# Study Guide: A Nanobody at a Helical Surface

The target is a DUF721 domain-containing protein from Candidatus Cloacimonadota, and the binder is a nanobody. The site lies mostly on helices and poses a mixed chemical problem. Greasy side chains (leucine, valine, isoleucine, methionine, tryptophan) sit among charged ones (glutamate, aspartate, lysine). A binder has to cover the first kind without stranding the second, which would rather keep water or a polar partner.

Both the structures and the binding effects described here are computed, not measured in a laboratory, and whether any of these designs really binds is unknown.

Target sequence: MSLKPIDNNLKELISRIGGERYHRFINVFMAWKSVVGELMAERSYPIRLDKNTLFVGVQNSAWMQELMLLKPDIIQKYKEKHNEELSDIVFLITSTRKRR

Starting binder sequence: QVQLQESGGGLVQAGGSLRLSCAASGNTFRRNVYGWYRQAPGKERELVASILLSGLPLYADSVKGRFTISRDNAKNTVYLQMNSLKPEDTAVYYCAASNGLTGYYSLGDPSAYDYWGQGTQVTVSS

This is the structural model for those sequences.
Amino acid sequence: MSLKPIDNNLKELISRIGGERYHRFINVFMAWKSVVGELMAERSYPIRLDKNTLFVGVQNSAWMQELMLLKPDIIQKYKEKHNEELSDIVFLITSTRKRR
Amino acid sequence: QVQLQESGGGLVQAGGSLRLSCAASGNTFRRNVYGWYRQAPGKERELVASILLSGLPLYADSVKGRFTISRDNAKNTVYLQMNSLKPEDTAVYYCAASNGLTGYYSLGDPSAYDYWGQGTQVTVSS
């Protein structure tokens, strides 16, 4: 959650460099914690956005099962609160260490 | 609306066991996160255990290994099995529920839960 104080500055920098596709992913990435809450945000993170499919890395299969039950709610909240229309979320188990 | 009714509290000797039950009414039992909170005199209400949508349990460090939370979707009931009870476990125990994503935002924060029972007293004598 160390990214909060620089969210606007990072967004400005990316918009100067990249296109709408890259900017859109940054918006989705920055919103993840507000969409899923602290518990799930500590155990998962967006990896990439491919068209309208969001790929999310998850710490293990137990948390993946939890996020799969929440998937419709996550998609709805992105649409309603962040004006981002996702058609699907694909969860992947990642062996990488999570950062707090 | 969800109504929650706790039962199973009482007086027990240190080292003993109790099983608390929380009967939930309403149509949304399976879509709720449930938690057990406790409040000792003069202290703030604290999370004891939560059970998530998948049935995955979470525990406060102070009760890990001694308490087990579970849910029975057929009976719309949440349980807290409390073993190896200590005098410091003495408190009023509350069942709480939250629907959907809201229950994941701050599990340790009582404001994350929309529905509460009236509480059941647990007293552990030394």
């Amino acid at each position: 959650m160390s990214l909060k104080p620089i969210d606007n500055n990072l967004k400005e920098l990316i918009s100067r460099i990249g296109g709408e596709r890259y900017h859109r992913f940054i918006n989705v990435f920055m919103a993840w914690k507000s969409v899923v809450g602290e518990l799930m945000a500590e155990r998962s993170y967006p990896i990439r956005l491919d068209k309208n499919t969001l790929f999310v890395g998850v710490q293990n299969s137990a948390w993946m099962q939890e996020l799969m039950l929440l998937k419709p709610d996550i998609i709805q909240k992105y649409k309603e609160k962040h004006n981002e229309e996702l058609s699907d979320i694909v969860f992947l188990i990642t062996s990488t260490r999570k950062r707090r | 609306q969800v109504q929650l009714q706790e039962s199973g509290g009482g007086l027990v000797q240190a080292g003993g066991s109790l099983r608390l039950s929380c009967a939930a009414s309403g149509n949304t039992f399976r879509r709720n996160v449930y938690g057990w909170y406790r409040q000792a005199p003069g202290k703030e209400r604290e999370l004891v255990a939560s059970i998530l949508l998948s049935g995955l349990p979470l525990y406060a460090d102070s009760v890990k290994g001694r308490f087990t939370i579970s849910r029975d979707n057929a009976k719309n009931t949440v349980y807290l099995q409390m073993n190896s009870l200590k005098p410091e476990d003495t408190a009023v125990y509350y069942c709480a529920a939250s629907n959907g994503l809201t229950g994941y935002y701050s599990l340790g924060d009582p404001s994350a839960y929309d529905y509460w029972g009236q509480g059941t007293q647990v007293t552990v004598s030394s």

Each round applies one or more replacements to the best design so far. Try to answer before reading on.

Round 1. Does L53F, in the binder's CDR2, compromise binding relative to the best design so far?
Prediction: Yes, it compromises it, and Leu53 stays. Leu53 packs against the target's Leu69 and Leu70, while its backbone hydrogen-bonds to the target's Glu66. With Phe53 the model gives no trustworthy placement, so the new contacts cannot be read. One inference is that the larger aromatic ring fits poorly where leucine sat.

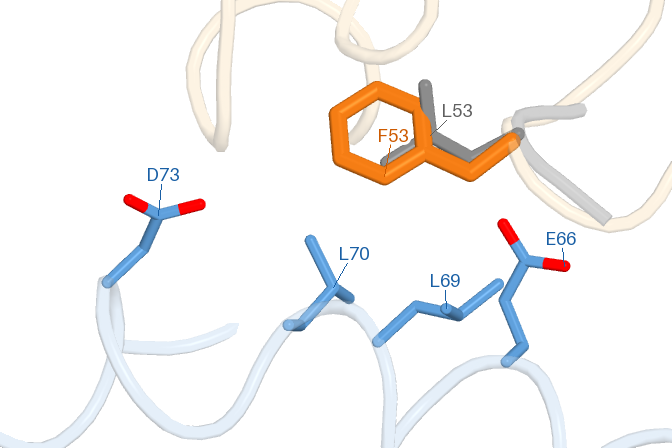
Close-up of L53F, with the old side chain in gray, the new one in orange and the target's Glu66, Leu69, Leu70 and Asp73 in blue. In every panel, a dashed line is a polar contact in that particular model; the text goes by what most predictions agree on, which may be fewer bonds.

Round 2. True or false: L107V, in CDR3, makes the nanobody a weaker binder of the target.
Prediction: False; its binding barely shifts, and the best design so far keeps Leu107. Leu107 packs on the target's Leu39, and the shorter Val107 holds no lasting contact there. Since losing that contact costs so little, Leu107 probably contributes little to the predicted binding.

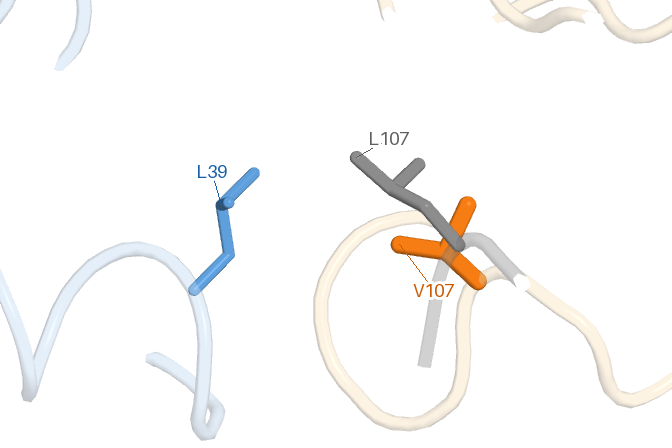
Close-up of L107V beside the target's Leu39.

Round 3. Could you be kind and say whether, after R31H in CDR1 and Y113W in CDR3, the binder attaches to the target better than before?
Prediction: Yes, it attaches better, and both replacements are carried forward. Arg31 forms a salt bridge with the target's Asp73; His31 keeps a hydrogen bond to it. Residue 113 has no steady target contact as either Tyr or Trp. The backbone of the binder's Leu101 gains a hydrogen bond to Asp73. These contacts do not clearly explain the gain, and the two replacements are not separated.

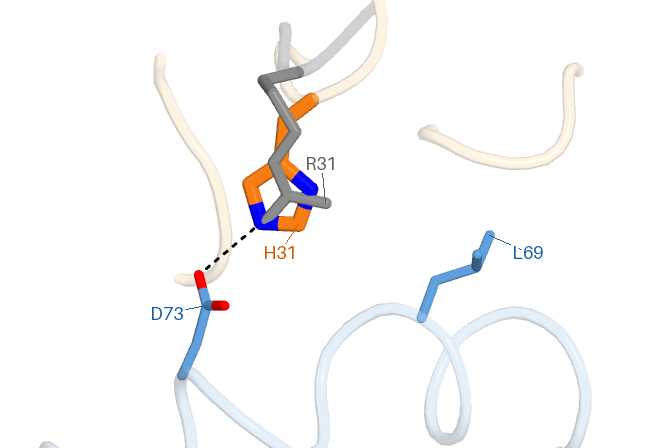
Close-up of R31H with the target's Leu69 and Asp73.

Round 4. Does the set H31R and Y34F in CDR1, L56I in CDR2 and G103V in CDR3 compromise binding relative to the best design so far?
Prediction: No, it's an improvement, and all four are carried forward. Arg31 regains its salt bridge with the target's Asp73, though Leu101 loses its backbone bond to that residue. Leu56 packs on the target's Trp63; Ile56 reaches Ala62 as well. Positions 34 and 103 show no steady target contact before or after. Restored charge pairing may help, but the credit cannot be divided among the four.

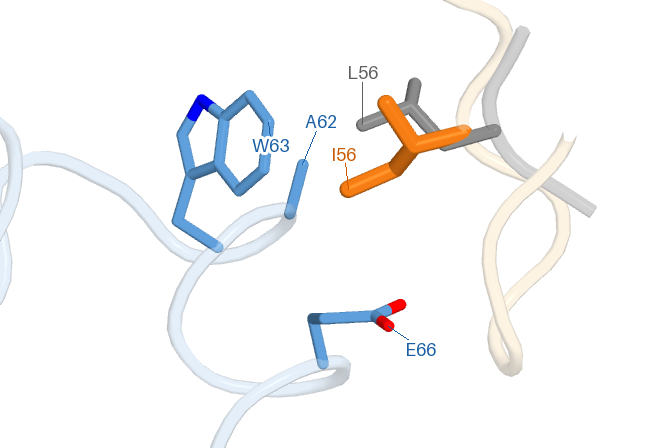
Close-up of L56I with the target's Ala62, Trp63 and Glu66.

Round 5. True or false: G100P, in CDR3, makes the nanobody a weaker binder of the target.
Prediction: True, it becomes weaker, and Gly100 stays. Gly100 has no steady target contact, whereas Pro100 packs on the target's Leu70. Nearby, Tyr104 loses its packing on the target's Glu66 and Tyr105 its packing on Val36, while other contacts appear. Proline is much more rigid than glycine, so the loop may pay for the new contact with a less suitable shape.

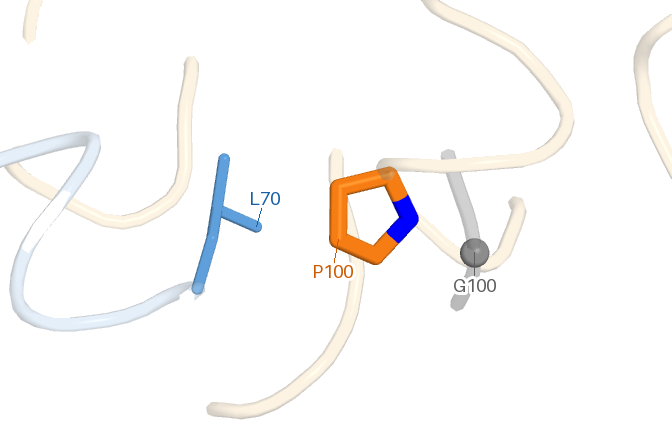
Close-up of G100P at the target's Leu70, with the old binder laid onto the new pose.

Round 6. Could you be kind and say whether, after R31Y in CDR1 and L101I in CDR3, the binder attaches to the target better than before?
Prediction: No, it attaches less well, and neither replacement is kept. Arg31 has a salt bridge with the target's Asp73, and Tyr31 finds no steady partner. Leu101 packs on the target's Leu70, Asp73 and Ile74; Ile101 keeps the first two but loses Ile74. The missing charge pair is a likely cost, since tyrosine carries no positive charge, but the pair of replacements hides each one's share.

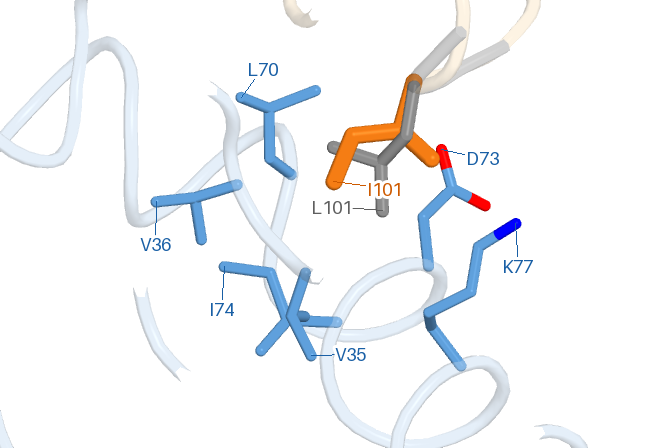
Close-up of L101I with the target's Val35, Val36, Leu70, Asp73, Ile74 and Lys77.

Round 7. Does the pair R31L in CDR1 and Y104R in CDR3 compromise binding relative to the best design so far?
Prediction: Yes, it compromises it severely, and the pair is dropped. Arg31 pairs with the target's Asp73. Tyr104 packs on the target's Met40, Glu66 and Leu70 and hydrogen-bonds to Glu66. The variant has no dependable pose, so its contacts are unknown. Leucine cannot replace arginine's charge, which may be part of the loss, but the two changes are not told apart.

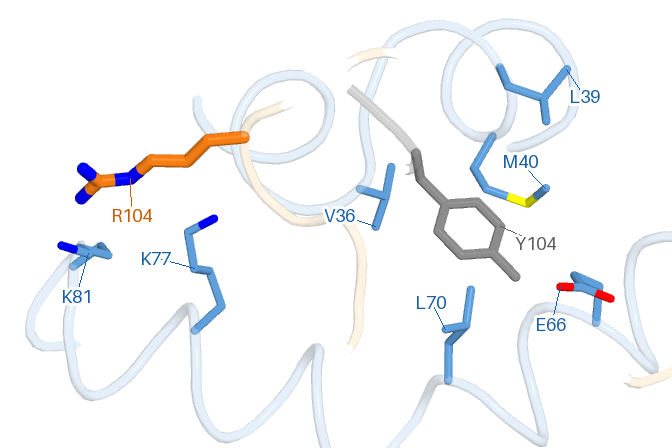
Close-up of Y104R near the target's Val36, Leu39, Met40, Glu66, Leu70, Lys77 and Lys81, with the variant laid onto the earlier design's pose.

Round 8. True or false: L101V, in CDR3, makes the nanobody a weaker binder of the target.
Prediction: True, it becomes weaker, and Leu101 stays. Leu101 packs on the target's Leu70, Asp73 and Ile74. Val101 still meets Leu70 and Asp73 but not Ile74. Both side chains are greasy, so the likely difference is size: valine is shorter and covers less. Here the replacement stands alone, so the predicted loss belongs to it.

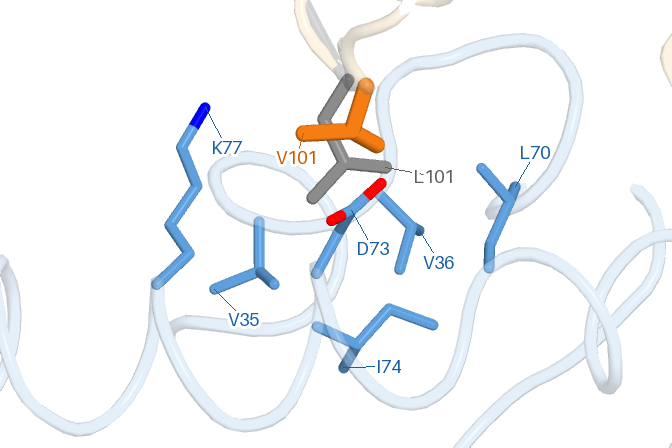
Close-up of L101V with the target's Val35, Val36, Leu70, Asp73, Ile74 and Lys77.

Round 9. Could you be kind and say whether, after Y105D in CDR3, the binder attaches to the target better than before?
Prediction: Yes, it attaches better, and Asp105 is carried forward. Tyr105 packs on the target's Val35, Val36 and Gly37, and hydrogen-bonds to Lys77 and to the backbone of Ser34. Asp105 packs only on Gly37 and hydrogen-bonds to the backbone of the target's Glu38, while the binder's Leu52 gains packing on Leu39. A compact polar group may suit this spot, but the shorter list of contacts does not fully explain the gain.

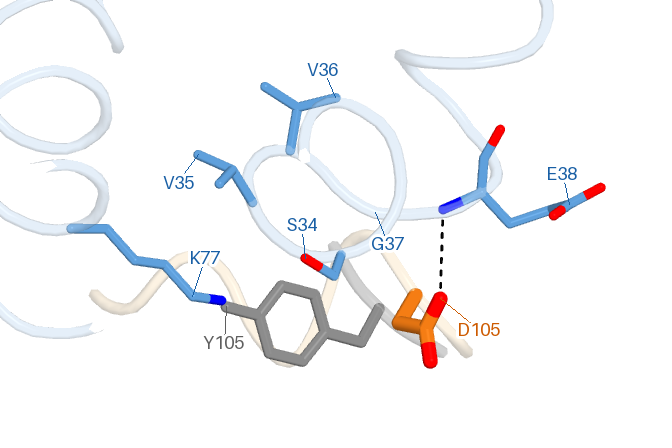
Close-up of Y105D with the target's Ser34, Val35, Val36, Gly37, Glu38 and Lys77.

Round 10. Does the set I56L in CDR2 with N99R, D105S and D114A in CDR3 compromise binding relative to the best design so far?
Prediction: No, it matches it, and none of the four is carried forward. Leu56 keeps the target's Trp63 but loses Ala62. Ser105 makes only slight contact with Gly37 and Glu38, without Asp105's hydrogen bond, and Leu52 no longer packs on Leu39. Positions 99 and 114 have no steady target contact either way. The contacts do not explain the even result; one change may be offsetting another.

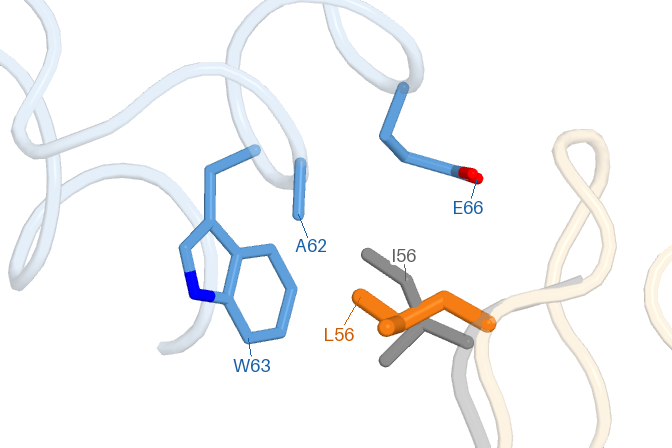
Close-up of I56L with the target's Ala62, Trp63 and Glu66.

Round 11. True or false: G100P, now tried beside Asp105, makes the nanobody a weaker binder of the target.
Prediction: True, it becomes weaker, and Gly100 stays. Pro100 again packs on the target's Leu70, where Gly100 has no steady contact. Leu101 also gains packing on the target's Val36 and a backbone hydrogen bond to Lys77, and Tyr104 gains Leu39. More contacts, yet a weaker prediction: proline's rigidity may impose a cost that the contacts do not show.

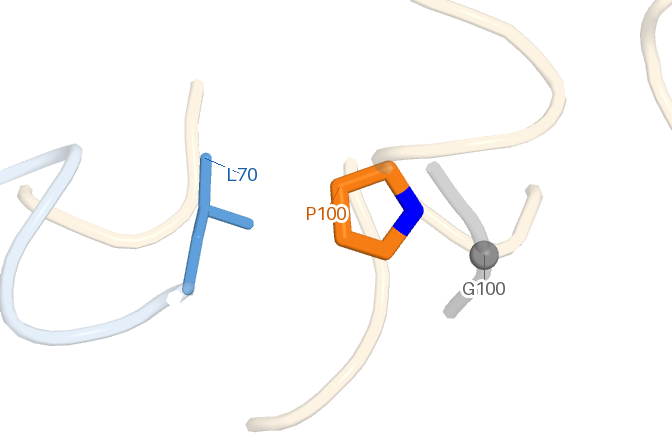
Close-up of G100P, made alongside Asp105, with the target's Leu70.

Round 12. Could you be kind and say whether, after G100P and G108S, both in CDR3, the binder attaches to the target better than before?
Prediction: No, it attaches less well, and both glycines stay. Pro100 packs on the target's Leu70, with the same gains at Leu101 and Tyr104 as in the previous round. Residue 108 has no steady target contact as Gly or Ser. The stiffer proline may again be the burden, and adding Ser108 does not rescue the design.

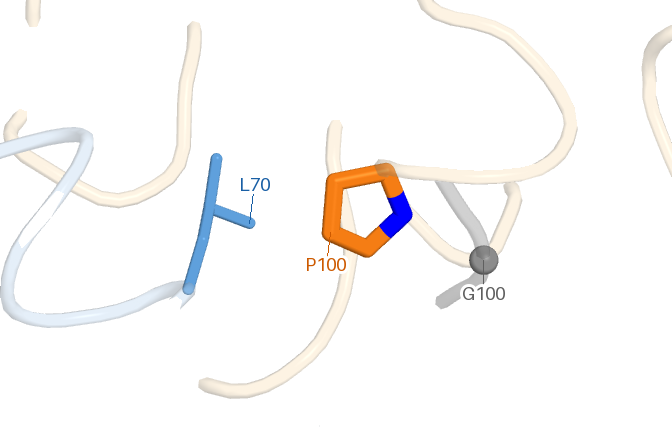
Close-up of G100P, from the pair with G108S, with the target's Leu70.

Round 13. Does the set L53P and S54K in CDR2 with L101P and Y104N in CDR3 compromise binding relative to the best design so far?
Prediction: Yes, it compromises it severely, and all four are dropped. They replace Leu53 and Leu101, which pack on the target's greasy residues, and Ser54 and Tyr104, which both hydrogen-bond to its Glu66. No reliable pose remains to show what the new residues do. Two rigid prolines and lost greasy surface are plausible causes, but nothing here isolates one.

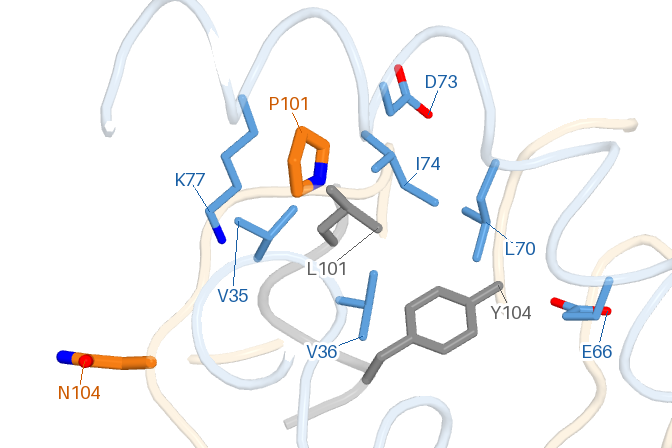
Close-up of L101P and Y104N near the target's Val35, Val36, Glu66, Leu70, Asp73, Ile74 and Lys77, with the variant laid onto the earlier design's pose.

Round 14. True or false: L52I and S54A in CDR2 with Y104V and D105Y in CDR3 make the nanobody a weaker binder of the target.
Prediction: True, it becomes far weaker, and none is kept. Leu52 packs on the target's Leu39, Trp63 and Glu66, Ser54 and Tyr104 hydrogen-bond to Glu66, and Asp105 bonds to the backbone of Glu38. The variant's pose is too uncertain to read. Alanine and valine side chains cannot hydrogen-bond, so lost polar partners for Glu66 may matter, though the four changes remain entangled.

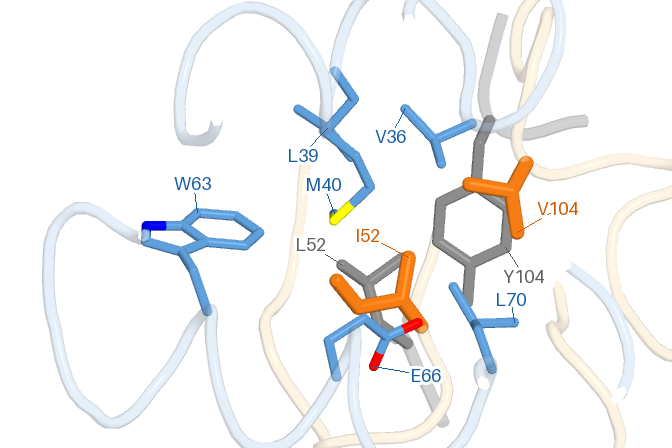
Close-up of Y104V and L52I with the target's Val36, Leu39, Met40, Trp63, Glu66 and Leu70.

Round 15. Could you be kind and say whether, after L101M and D105L, both in CDR3, the binder attaches to the target better than before?
Prediction: No, it attaches less well, and Leu101 and Asp105 stay. Met101 keeps the target's Asp73 and Ile74, gains Val36, and loses Leu70 and Lys77. Leu105 only grazes its surroundings and cannot replace Asp105's hydrogen bond to the backbone of Glu38. Arg31 also loses a bond to the backbone of Leu69, and Leu52 its packing on Leu39. Losing a polar group at 105 may contribute, but the pair is not separated.

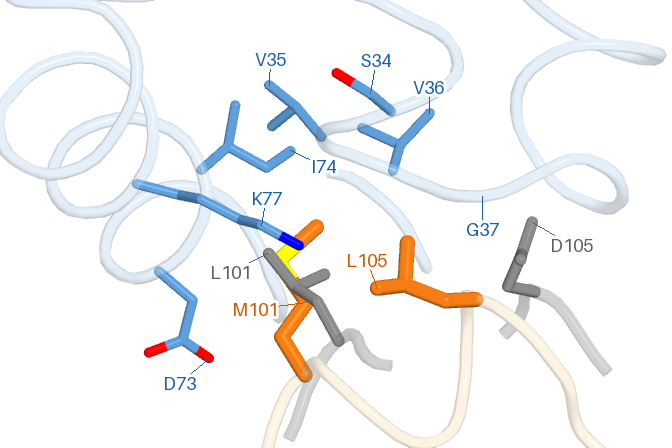
Close-up of L101M and D105L with the target's Ser34, Val35, Val36, Gly37, Asp73, Ile74 and Lys77.

Round 16. Does the pair Y104W and L107F, both in CDR3, compromise binding relative to the best design so far?
Prediction: Yes, it compromises it severely, and neither is kept. Trp104 packs on the target's Val36, Leu39, Met40 and Leu70, but Tyr104's hydrogen bond to Glu66 and its backbone bond to Leu39 are gone. Phe107 has no steady contact, where Leu107 had a slight one. Asp105 even gains a salt bridge with the target's Lys77. Tryptophan's bulk may disturb the fit, though Phe107 could share the blame.

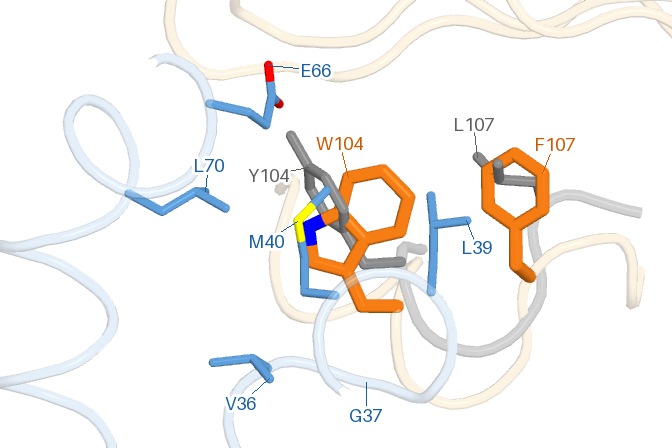
Close-up of Y104W and L107F with the target's Val36, Gly37, Leu39, Met40, Glu66 and Leu70.

Round 17. True or false: L58I in CDR2 with L101G, Y104T and D105Y in CDR3 makes the nanobody a weaker binder of the target.
Prediction: True, it becomes weaker, and all four are dropped. Tyr105 takes over much of Tyr104's role, packing on the target's Leu39, Met40, Glu66 and Leu70 and hydrogen-bonding to Glu66. Thr104 keeps only a backbone bond, to Gly37. Gly101 hardly meets Asp73, and Ile58 has only light contact. Glycine has no side chain to cover the greasy patch, a likely cost among several possible ones.

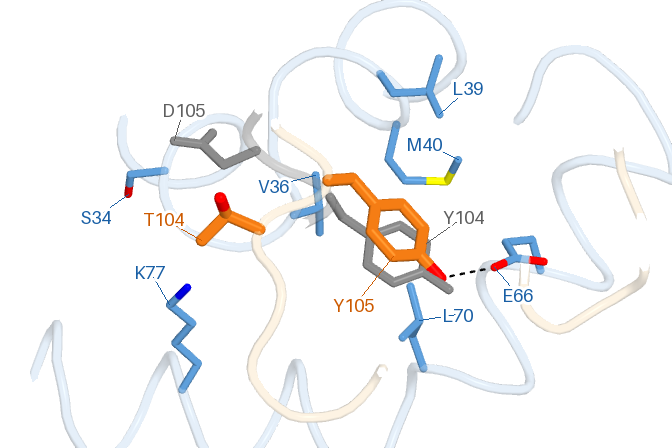
Close-up of Y104T and D105Y with the target's Ser34, Val36, Leu39, Met40, Glu66, Leu70 and Lys77, the old binder laid onto the new pose.

Round 18. Could you be kind and say whether, after I56L in CDR2 and Y104F in CDR3, the binder attaches to the target better than before?
Prediction: No, it attaches less well, and Ile56 and Tyr104 stay. Phe104 still packs on the target's Leu39, Met40 and Leu70, but the hydrogen bond to Glu66 and the backbone bond to Leu39 disappear. Leu56 loses Ala62 and keeps Trp63. Phenylalanine is tyrosine without the hydroxyl, so the lost polar contact is a reasonable suspect, with Leu56 as a possible accomplice.

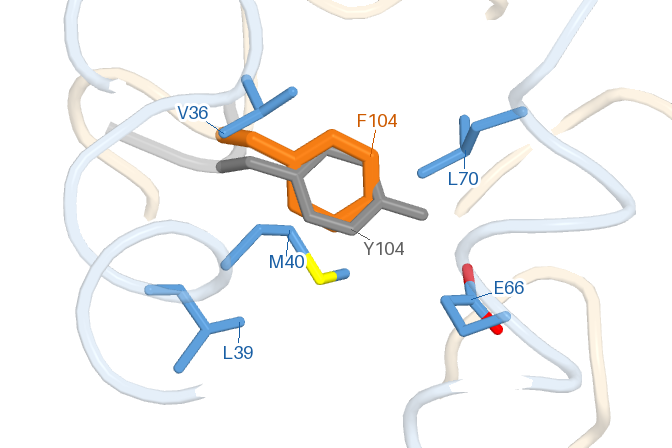
Close-up of Y104F with the target's Val36, Leu39, Met40, Glu66 and Leu70.

Round 19. Does the set N32I in CDR1, I56L in CDR2, and S98G and D105S in CDR3 compromise binding relative to the best design so far?
Prediction: Yes, it compromises it severely, and none is kept. Ser105 only brushes the target's Gly37, Glu38 and Lys77, Leu56 loses Ala62, and Leu52 loses Leu39. Positions 32 and 98 have no steady target contact before or after. Leu56 and Ser105 also appeared together in round 10, which came out even, so N32I, S98G or both may be harmful, perhaps through the binder's own loops.

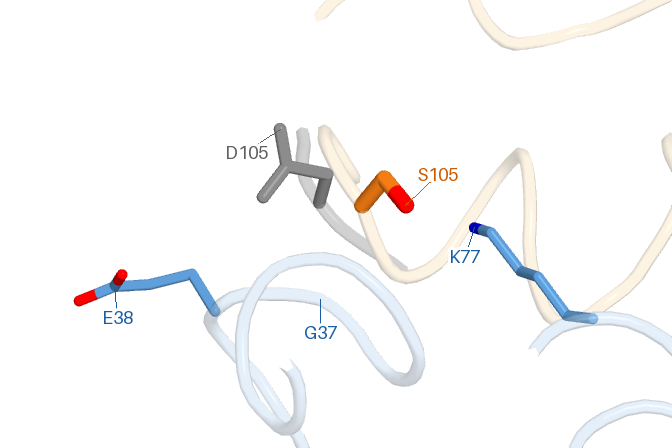
Close-up of D105S with the target's Gly37, Glu38 and Lys77.

The best design overall is the one reached in round 9. It differs from the start by Y34F, L56I, G103V, Y105D and Y113W, and it is predicted to bind far better than the starting design.

Final binder sequence: QVQLQESGGGLVQAGGSLRLSCAASGNTFRRNVFGWYRQAPGKERELVASILLSGIPLYADSVKGRFTISRDNAKNTVYLQMNSLKPEDTAVYYCAASNGLTVYDSLGDPSAWDYWGQGTQVTVSS

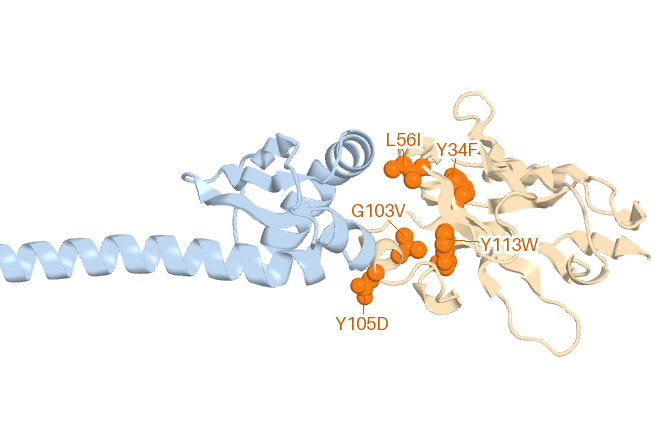
The whole final complex, with the target in pale blue, the binder in pale orange and the side chains that differ from the start as orange spheres.

What does this target want from a binder? The predictions favor leucine at 53 and 101, facing the greasy patch around the target's Leu69, Leu70 and Ile74. Phe53 and Val101 each lose ground on their own, so size matters as well as greasiness. Leu52, Ile56 and Leu58 extend that cover toward Trp63 and Leu39, but their replacements were tested only in groups.

The acidic residues call for polar partners. Arg31 pairs with Asp73; His31 was acceptable in one combination, while Tyr31 and Leu31 appeared only in losing ones. Ser54 and Tyr104 serve Glu66, and Tyr104 also covers Met40 and Leu70. Every substitute at 104 came with a loss, always in company, so the case for tyrosine is strong but not isolated.

At 105, aspartate is predicted to beat tyrosine directly; serine gave mixed results in groups. Position 107 tolerates valine. The clearest thing to avoid is proline at 100, which weakens the prediction each time despite adding a contact. A longer list of contacts does not guarantee a better predicted binder.